The starting design was a 126-residue nanobody (VHH) against a bacterial SRPBCC domain-containing protein. Residues are numbered sequentially along each chain, not by an antibody scheme.

Target sequence: MIPRPDHHKRPLACSCERVVSTSPELLFEAWTIGFDRWFAQPGTLAMQAEPGRPFFFYNREEWGRHPHYGRFLALDEARLIEMTWLTGDGSDVGTQGAETILKISLESVAEGTLVNLHHSGFVSEASRDAHAENWPLALDELANALAD

Starting design: QVQLVESGGGLVQAGGSLRLSCAASGRTSSTKYMGWFRQAPGKEREIVGAINLDDDKTYYADSVRGRVTISRDYAQNTVYLQMNSLKPEDTAVYYCAATERWIIFRLGLESVFDYWGQGTQVTVSS

In silico complex, binder last:
Amino acid sequence: MIPRPDHHKRPLACSCERVVSTSPELLFEAWTIGFDRWFAQPGTLAMQAEPGRPFFFYNREEWGRHPHYGRFLALDEARLIEMTWLTGDGSDVGTQGAETILKISLESVAEGTLVNLHHSGFVSEASRDAHAENWPLALDELANALAD
Amino acid sequence: QVQLVESGGGLVQAGGSLRLSCAASGRTSSTKYMGWFRQAPGKEREIVGAINLDDDKTYYADSVRGRVTISRDYAQNTVYLQMNSLKPEDTAVYYCAATERWIIFRLGLESVFDYWGQGTQVTVSS
Repeated sequence: MIPRPDHHKRPLACSCERVVSTSPELLFEAWTIGFDRWFAQPGTLAMQAEPGRPFFFYNREEWGRHPHYGRFLALDEARLIEMTWLTGDGSDVGTQGAETILKISLESVAEGTLVNLHHSGFVSEASRDAHAENWPLALDELANALAD
Repeated sequence: QVQLVESGGGLVQAGGSLRLSCAASGRTSSTKYMGWFRQAPGKEREIVGAINLDDDKTYYADSVRGRVTISRDYAQNTVYLQMNSLKPEDTAVYYCAATERWIIFRLGLESVFDYWGQGTQVTVSS
């Protein structure tokens, strides 16, 4: 059993969802070894996509680039990616050293794949609200990156 | 709720300089970033740069890095875009934009910005 962070003192969470017109297999890849197609700066992705193993990358933003890192908690091919999620941007809206949990669930639907994102364990409402506002933008970029 | 007015555009020779101003008014206390975008004829609108109003950190697109500077006047609630070494390809309508969102994914996305000015024309002649 992979150790999980204890969030009983950090109950803050956010969720969003998006239907993406592609397969659950391609989306699973995008949230693991394919982060550099849409989120991670190419060349910065260090990752072992196995439960308990770490990942590290810089986001693609050329002038707000900062590290993103954590460890995988659960991986179920084409169905589930669950990882701890930490950022090192130094801002009040980052994770500030706390292990948050990011959970991605993938479900086949008529128009493609429903991506459900749940992000929990934030240190503050400011951090939770900033992530809640930003994840939909990220999912739109994911959809754009996988569109052909 | 937030109104943005650009000024300072005009005609300038290649190699010249120009300073654009963006005056913000209304309910500005929740604004987190202000930025500059431009749209050249026949092209999509693109970011030029932005400033975080909380810590004054600035961000610049690669196409203009080293040639532009963003600064602000706290008393006048105004953000400036100083452009140097101007080239004909800098010809565009320049827009001021603002957002009340903290941006942690990607600041250069146009959809992040909720408030926009009317734009000011900059023309760089060869």

All structures and binding outcomes described here were computed, not measured.

The binder made most of its contacts through CDR3. Its Ile104 and Phe105 lay against a helical stretch of the target running from Ala130 to Glu141, and its Arg106 formed a salt bridge with target Glu141. Binder Ile47, Tyr59 and Leu107 rested on Trp63 in a target loop. Each design below was made from, and compared with, the best one so far, called the parent.

## Design 1: Leu107Phe

Leu107Phe, in CDR3, was predicted to boost binding. The leucine had touched target Trp63 and made a backbone hydrogen bond to Glu61. The pose shifted, and the phenylalanine settled against target Phe39, Leu137, Ala138 and Glu141, partly displacing binder Phe105, while binder Ala50 and Ile103 reached Trp63. A broad ring probably suited this largely nonpolar patch. This design became the parent.

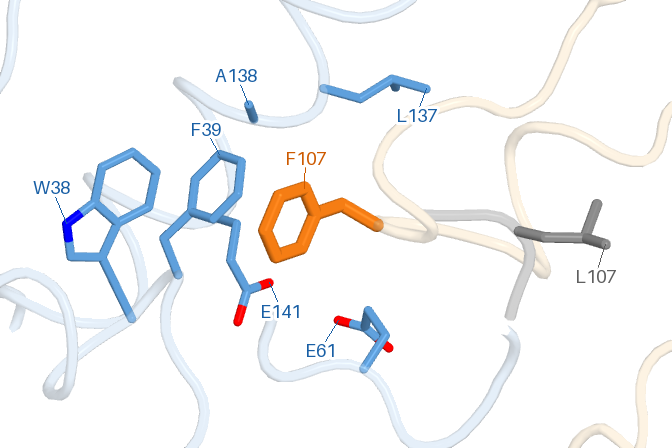
Leu107Phe near target Phe39, Leu137, Ala138 and Glu141, with the old binder laid onto the new pose, the old side chain gray, the new one orange and target residues blue. These views use one predicted model apiece and draw its polar contacts as dashes; the text goes by what most predictions agree on, which may be fewer bonds.

## Design 2: Tyr59Asp/Phe105Trp

Together, Tyr59Asp and Phe105Trp were predicted to be harmless but brought no gain. In CDR2, Asp59 hydrogen-bonded to target Trp63 and Gly64, where the tyrosine had only packed. Trp105 kept the phenylalanine's contacts with target Phe39, Asn134 and Trp135, added Asn59, His131 and Ala138, and hydrogen-bonded to His68. Binder Leu109 lost touch with target Trp63. Gains and losses may have cancelled, and the parent stayed.

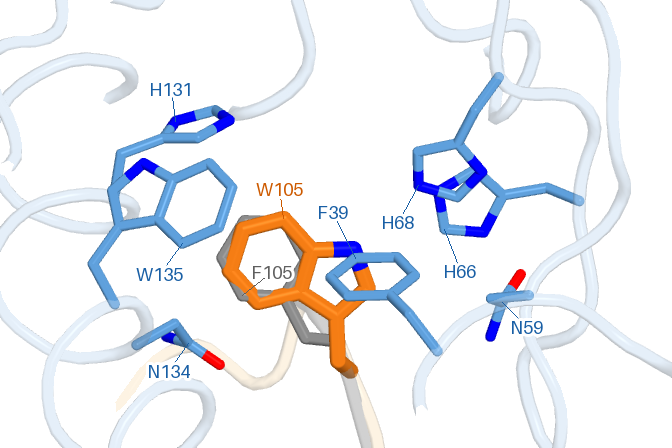
Phe105Trp with target Phe39, His68, His131, Asn134 and Trp135.

## Design 3: Phe105Val/Leu109Thr

Predicted affinity fell steeply with Phe105Val/Leu109Thr. In the parent, these CDR3 residues had touched target Phe39, Asn134 and Trp135, and target Trp63, respectively. The variant could not be placed reliably, so its contacts are unknown. Both substitutions removed nonpolar surface, a plausible cause, though neither could be blamed individually.

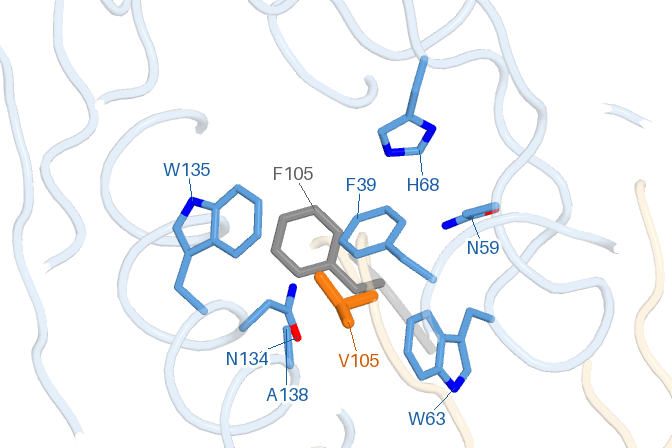
Phe105Val with target Phe39, Asn134 and Trp135.

## Design 4: Phe105Trp/Arg106Gly

Phe105Trp/Arg106Gly was superior by the score. Trp105 again covered more of the target than phenylalanine had, and hydrogen-bonded to target His68, presumably through its indole NH. Arg106 had leaned on target Glu61 and Trp63, whereas glycine only grazed Trp63. Glycine may have let CDR3 bend around the larger ring, but neither substitution was tested alone. Both were carried forward.

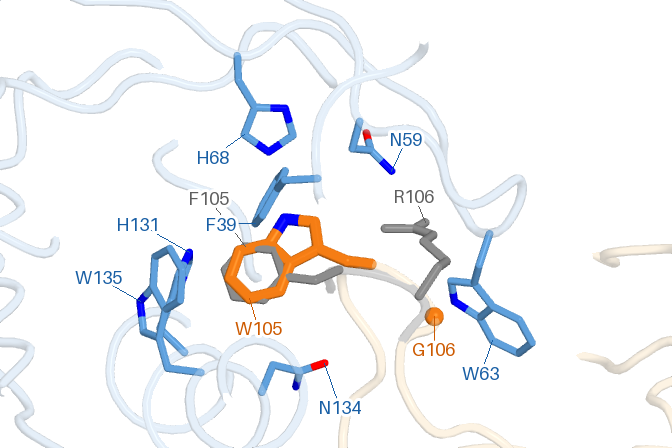
Phe105Trp and Arg106Gly with target Phe39, Trp63, His68, His131 and Trp135.

## Design 5: Leu109Ile

Leu109Ile left predicted affinity about the same. Both side chains rested on target Trp63, which apparently accepted either branching of a medium-sized aliphatic group. The parent kept leucine.

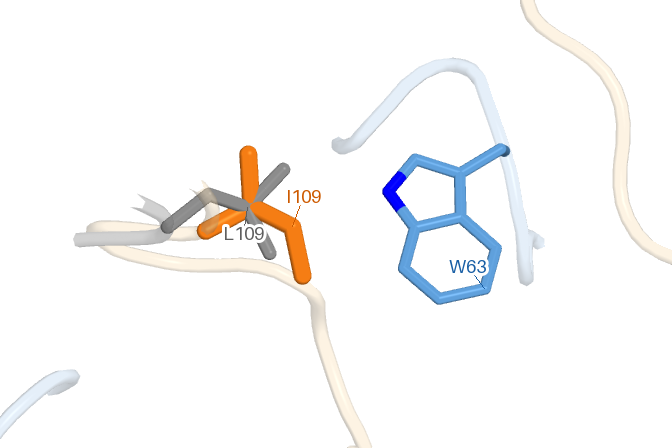
Leu109Ile beside target Trp63.

## Design 6: Ile104Leu/Phe107Tyr

The pair Ile104Leu/Phe107Tyr was expected to hurt binding. Leu104 retained the isoleucine's contacts with target Ala130, His131 and Asn134 and added Val93. Tyr107, however, left the phenylalanine's patch for target His66 and the backbone of Trp63, and binder Trp105 lost its hydrogen bond to target His68. A hydroxyl poorly suited to that patch is the likelier explanation, although the pairing left this unproven.

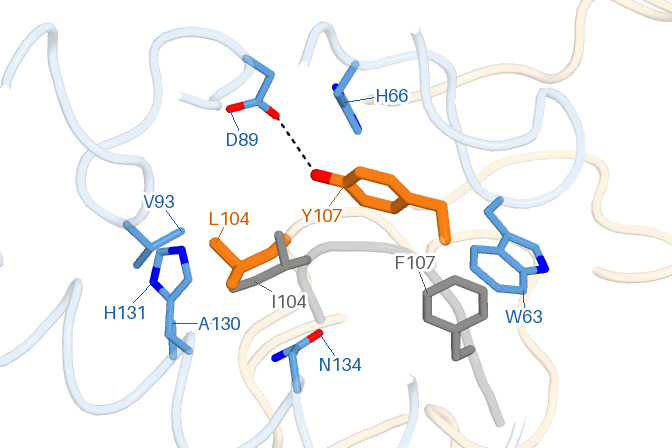
Ile104Leu and Phe107Tyr with target Trp63, His66, Val93, Ala130, His131 and Asn134.

## Design 7: Phe107Trp

With Phe107Trp, predicted binding was essentially unchanged. The tryptophan kept the contacts with target Phe39, Leu137, Ala138 and Glu141, reached Trp38 and hydrogen-bonded to Glu61. The site evidently had room for a larger ring, but the extra contacts brought no clear advantage, and phenylalanine stayed.

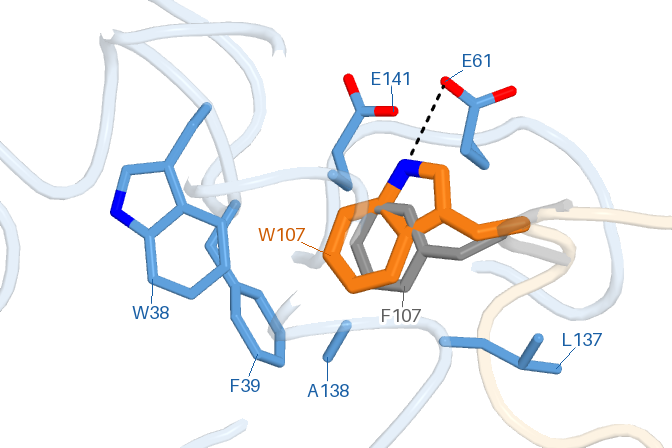
Phe107Trp with target Trp38, Phe39, Glu61, Leu137, Ala138 and Glu141.

## Design 8: Ser111Leu

Predicted affinity rose with Ser111Leu, in CDR3. Serine and leucine alike only brushed target Leu137, while binder Ile47 lost contact with target Trp63 and binder Trp105 with target Asn59. The contacts did not explain the gain; leucine may have steadied the binder's own loop. This design became the parent.

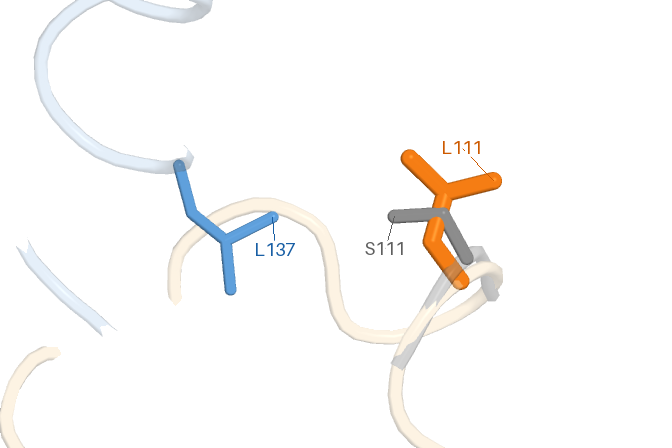
Ser111Leu near target Leu137.

## Design 9: Phe107Leu

Restoring the original residue with Phe107Leu was predicted to diminish binding sharply. Leucine still reached target Ala138 and Glu141 but no longer Phe39 or Leu137. New contacts elsewhere, including a backbone hydrogen bond from binder Trp102 to target Glu133, did not compensate. This supported the idea that an aromatic ring was needed to span the patch.

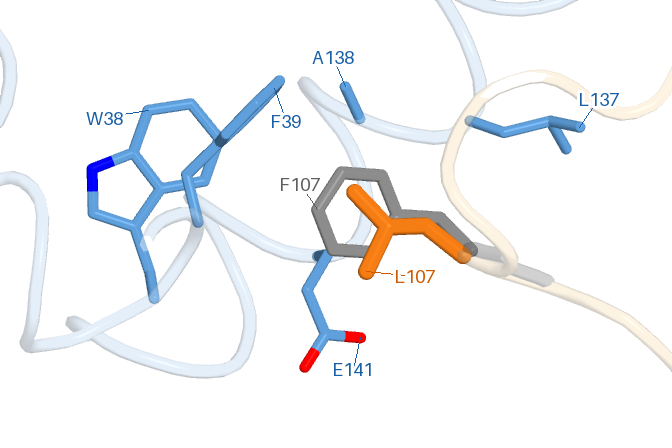
Phe107Leu with target Phe39, Leu137, Ala138 and Glu141.

## Design 10: Leu109Phe

Leu109Phe was far inferior by the score. The ring touched target Trp63 just as leucine had, and framework Asp62 moved away from target Glu62. These small changes did not account for the drop. Since isoleucine had been tolerated, the position may have lacked room for a rigid ring.

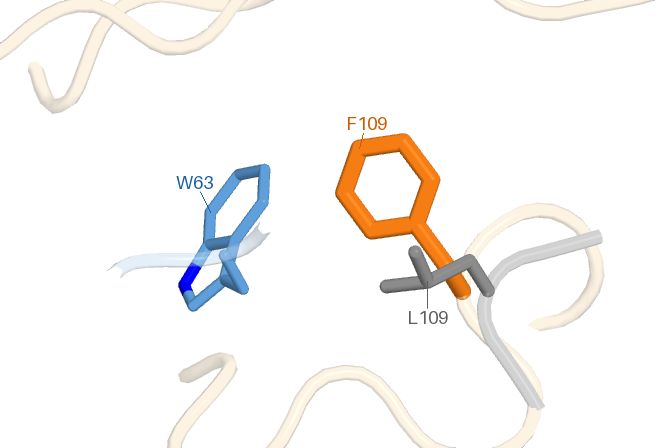
Leu109Phe beside target Trp63.

## Design 11: Tyr33Leu/Gly108Pro

Combining Tyr33Leu in CDR1 with Gly108Pro in CDR3 was predicted to be very harmful. Leu33 remained against target Trp63, as the tyrosine had been. Pro108 touched target Glu141, whereas glycine had only skimmed Leu137. Proline may have constrained the loop unfavorably, or the lost ring may have mattered; the two effects could not be separated.

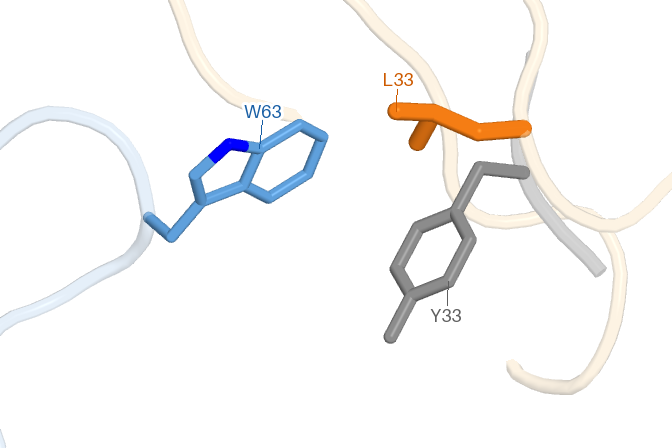
Tyr33Leu beside target Trp63.

## Design 12: Gly106Tyr

Gly106Tyr caused a large fall in predicted affinity. The glycine had been at the fringe of target Trp63, and the tyrosine found no lasting partner. Binder Ile103 also lost its contact with Trp63, suggesting that the added bulk disturbed CDR3.

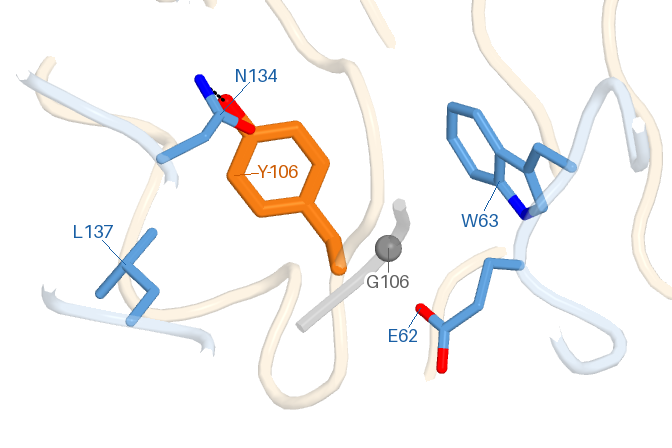
Gly106Tyr with target Glu62, Trp63, Asn134 and Leu137.

## Design 13: Tyr59Trp

In CDR2, Tyr59Trp was expected to hurt binding. Tyrosine had lain across target Glu62, Trp63 and Gly64. Tryptophan gained a hydrogen bond to the Trp63 backbone but lost Gly64, so the larger ring may have fitted this loop less well.

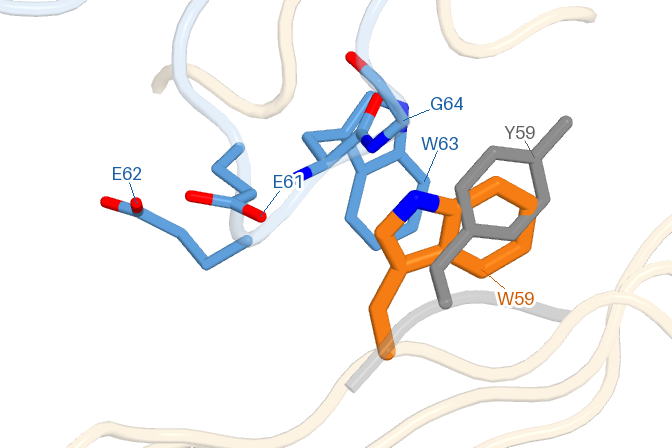
Tyr59Trp with target Glu61, Glu62, Trp63 and Gly64.

## Design 14: Gly106Phe

Gly106Phe was predicted to diminish binding greatly. Unlike glycine, the phenylalanine lay against target Trp63 and Gly64, with a backbone hydrogen bond to Trp63. Yet binder Ile103 again lost Trp63, and binder Asp62 approached the like charge of target Glu61. Rings at 106 seemed to disrupt neighboring contacts whether or not they reached the target.

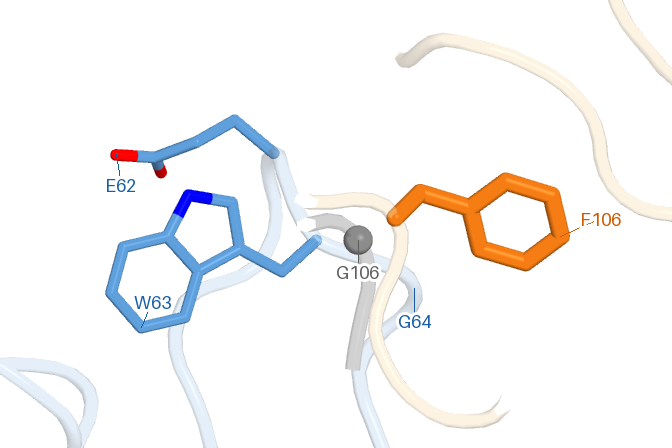
Gly106Phe with target Glu62, Trp63 and Gly64.

## Design 15: Ile104Thr/Val112Lys

Ile104Thr/Val112Lys, both in CDR3, was predicted to be strongly harmful. Thr104 stayed near target Ala130 and His131 but gave up the backbone hydrogen bond to Asn134 for one to His66. Lys112 bonded to Asn134 and touched Leu137, which valine had hardly reached. Binder Trp102 and Trp105 lost their hydrogen bonds to target Asn134 and His68, respectively. The polar replacements may have unsettled the loop, though their separate roles were unresolved.

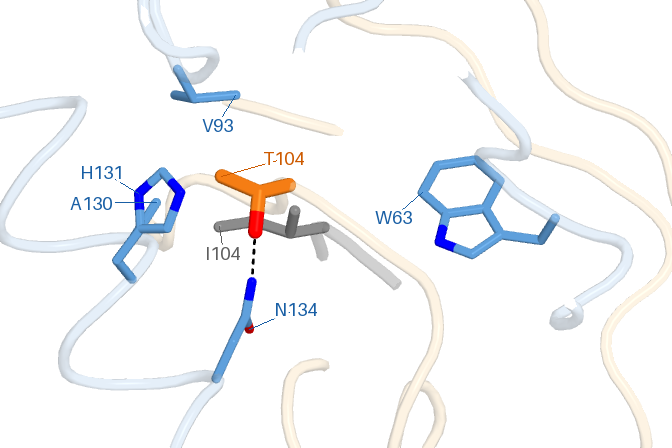
Ile104Thr with target Val93, Ala130, His131 and Asn134.

## What the predictions favor

Design 8 was the best overall, carrying Phe105Trp/Arg106Gly/Leu107Phe/Ser111Leu. It was far superior to the starting design by the score, and its interface was modelled with confidence.

Final design: QVQLVESGGGLVQAGGSLRLSCAASGRTSSTKYMGWFRQAPGKEREIVGAINLDDDKTYYADSVRGRVTISRDYAQNTVYLQMNSLKPEDTAVYYCAATERWIIWGFGLELVFDYWGQGTQVTVSS

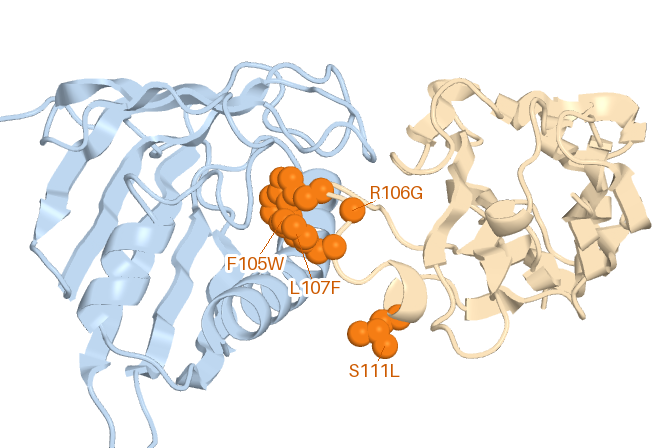
The final complex, with the target pale blue, the binder pale orange and side chains that differ from the start as orange spheres.

The predictions favor a largely nonpolar CDR3 laid against the target's helical stretch. Position 107 has the clearest preference: phenylalanine or tryptophan spanning target Phe39, Leu137, Ala138 and Glu141. Tryptophan at 105, reaching target Trp135 and His68, is favored together with glycine at 106. Binder Trp102 and Ile104 supply backbone hydrogen bonds to target Asn134, and leucine is preferred to serine at 111 despite little direct contact.

Target Trp63 forms the other center of the interface, surrounded by binder Tyr33, Ala50, Tyr59, Ile103 and Leu109, with isoleucine equally acceptable at 109. The predictions argue against aromatic rings at 106, phenylalanine at 109, leucine at 107 and tryptophan at 59. Valine at 105, tyrosine at 107, proline at 108 and the polar replacements at 104, 109 and 112 also warrant caution, although each was tested only alongside another substitution.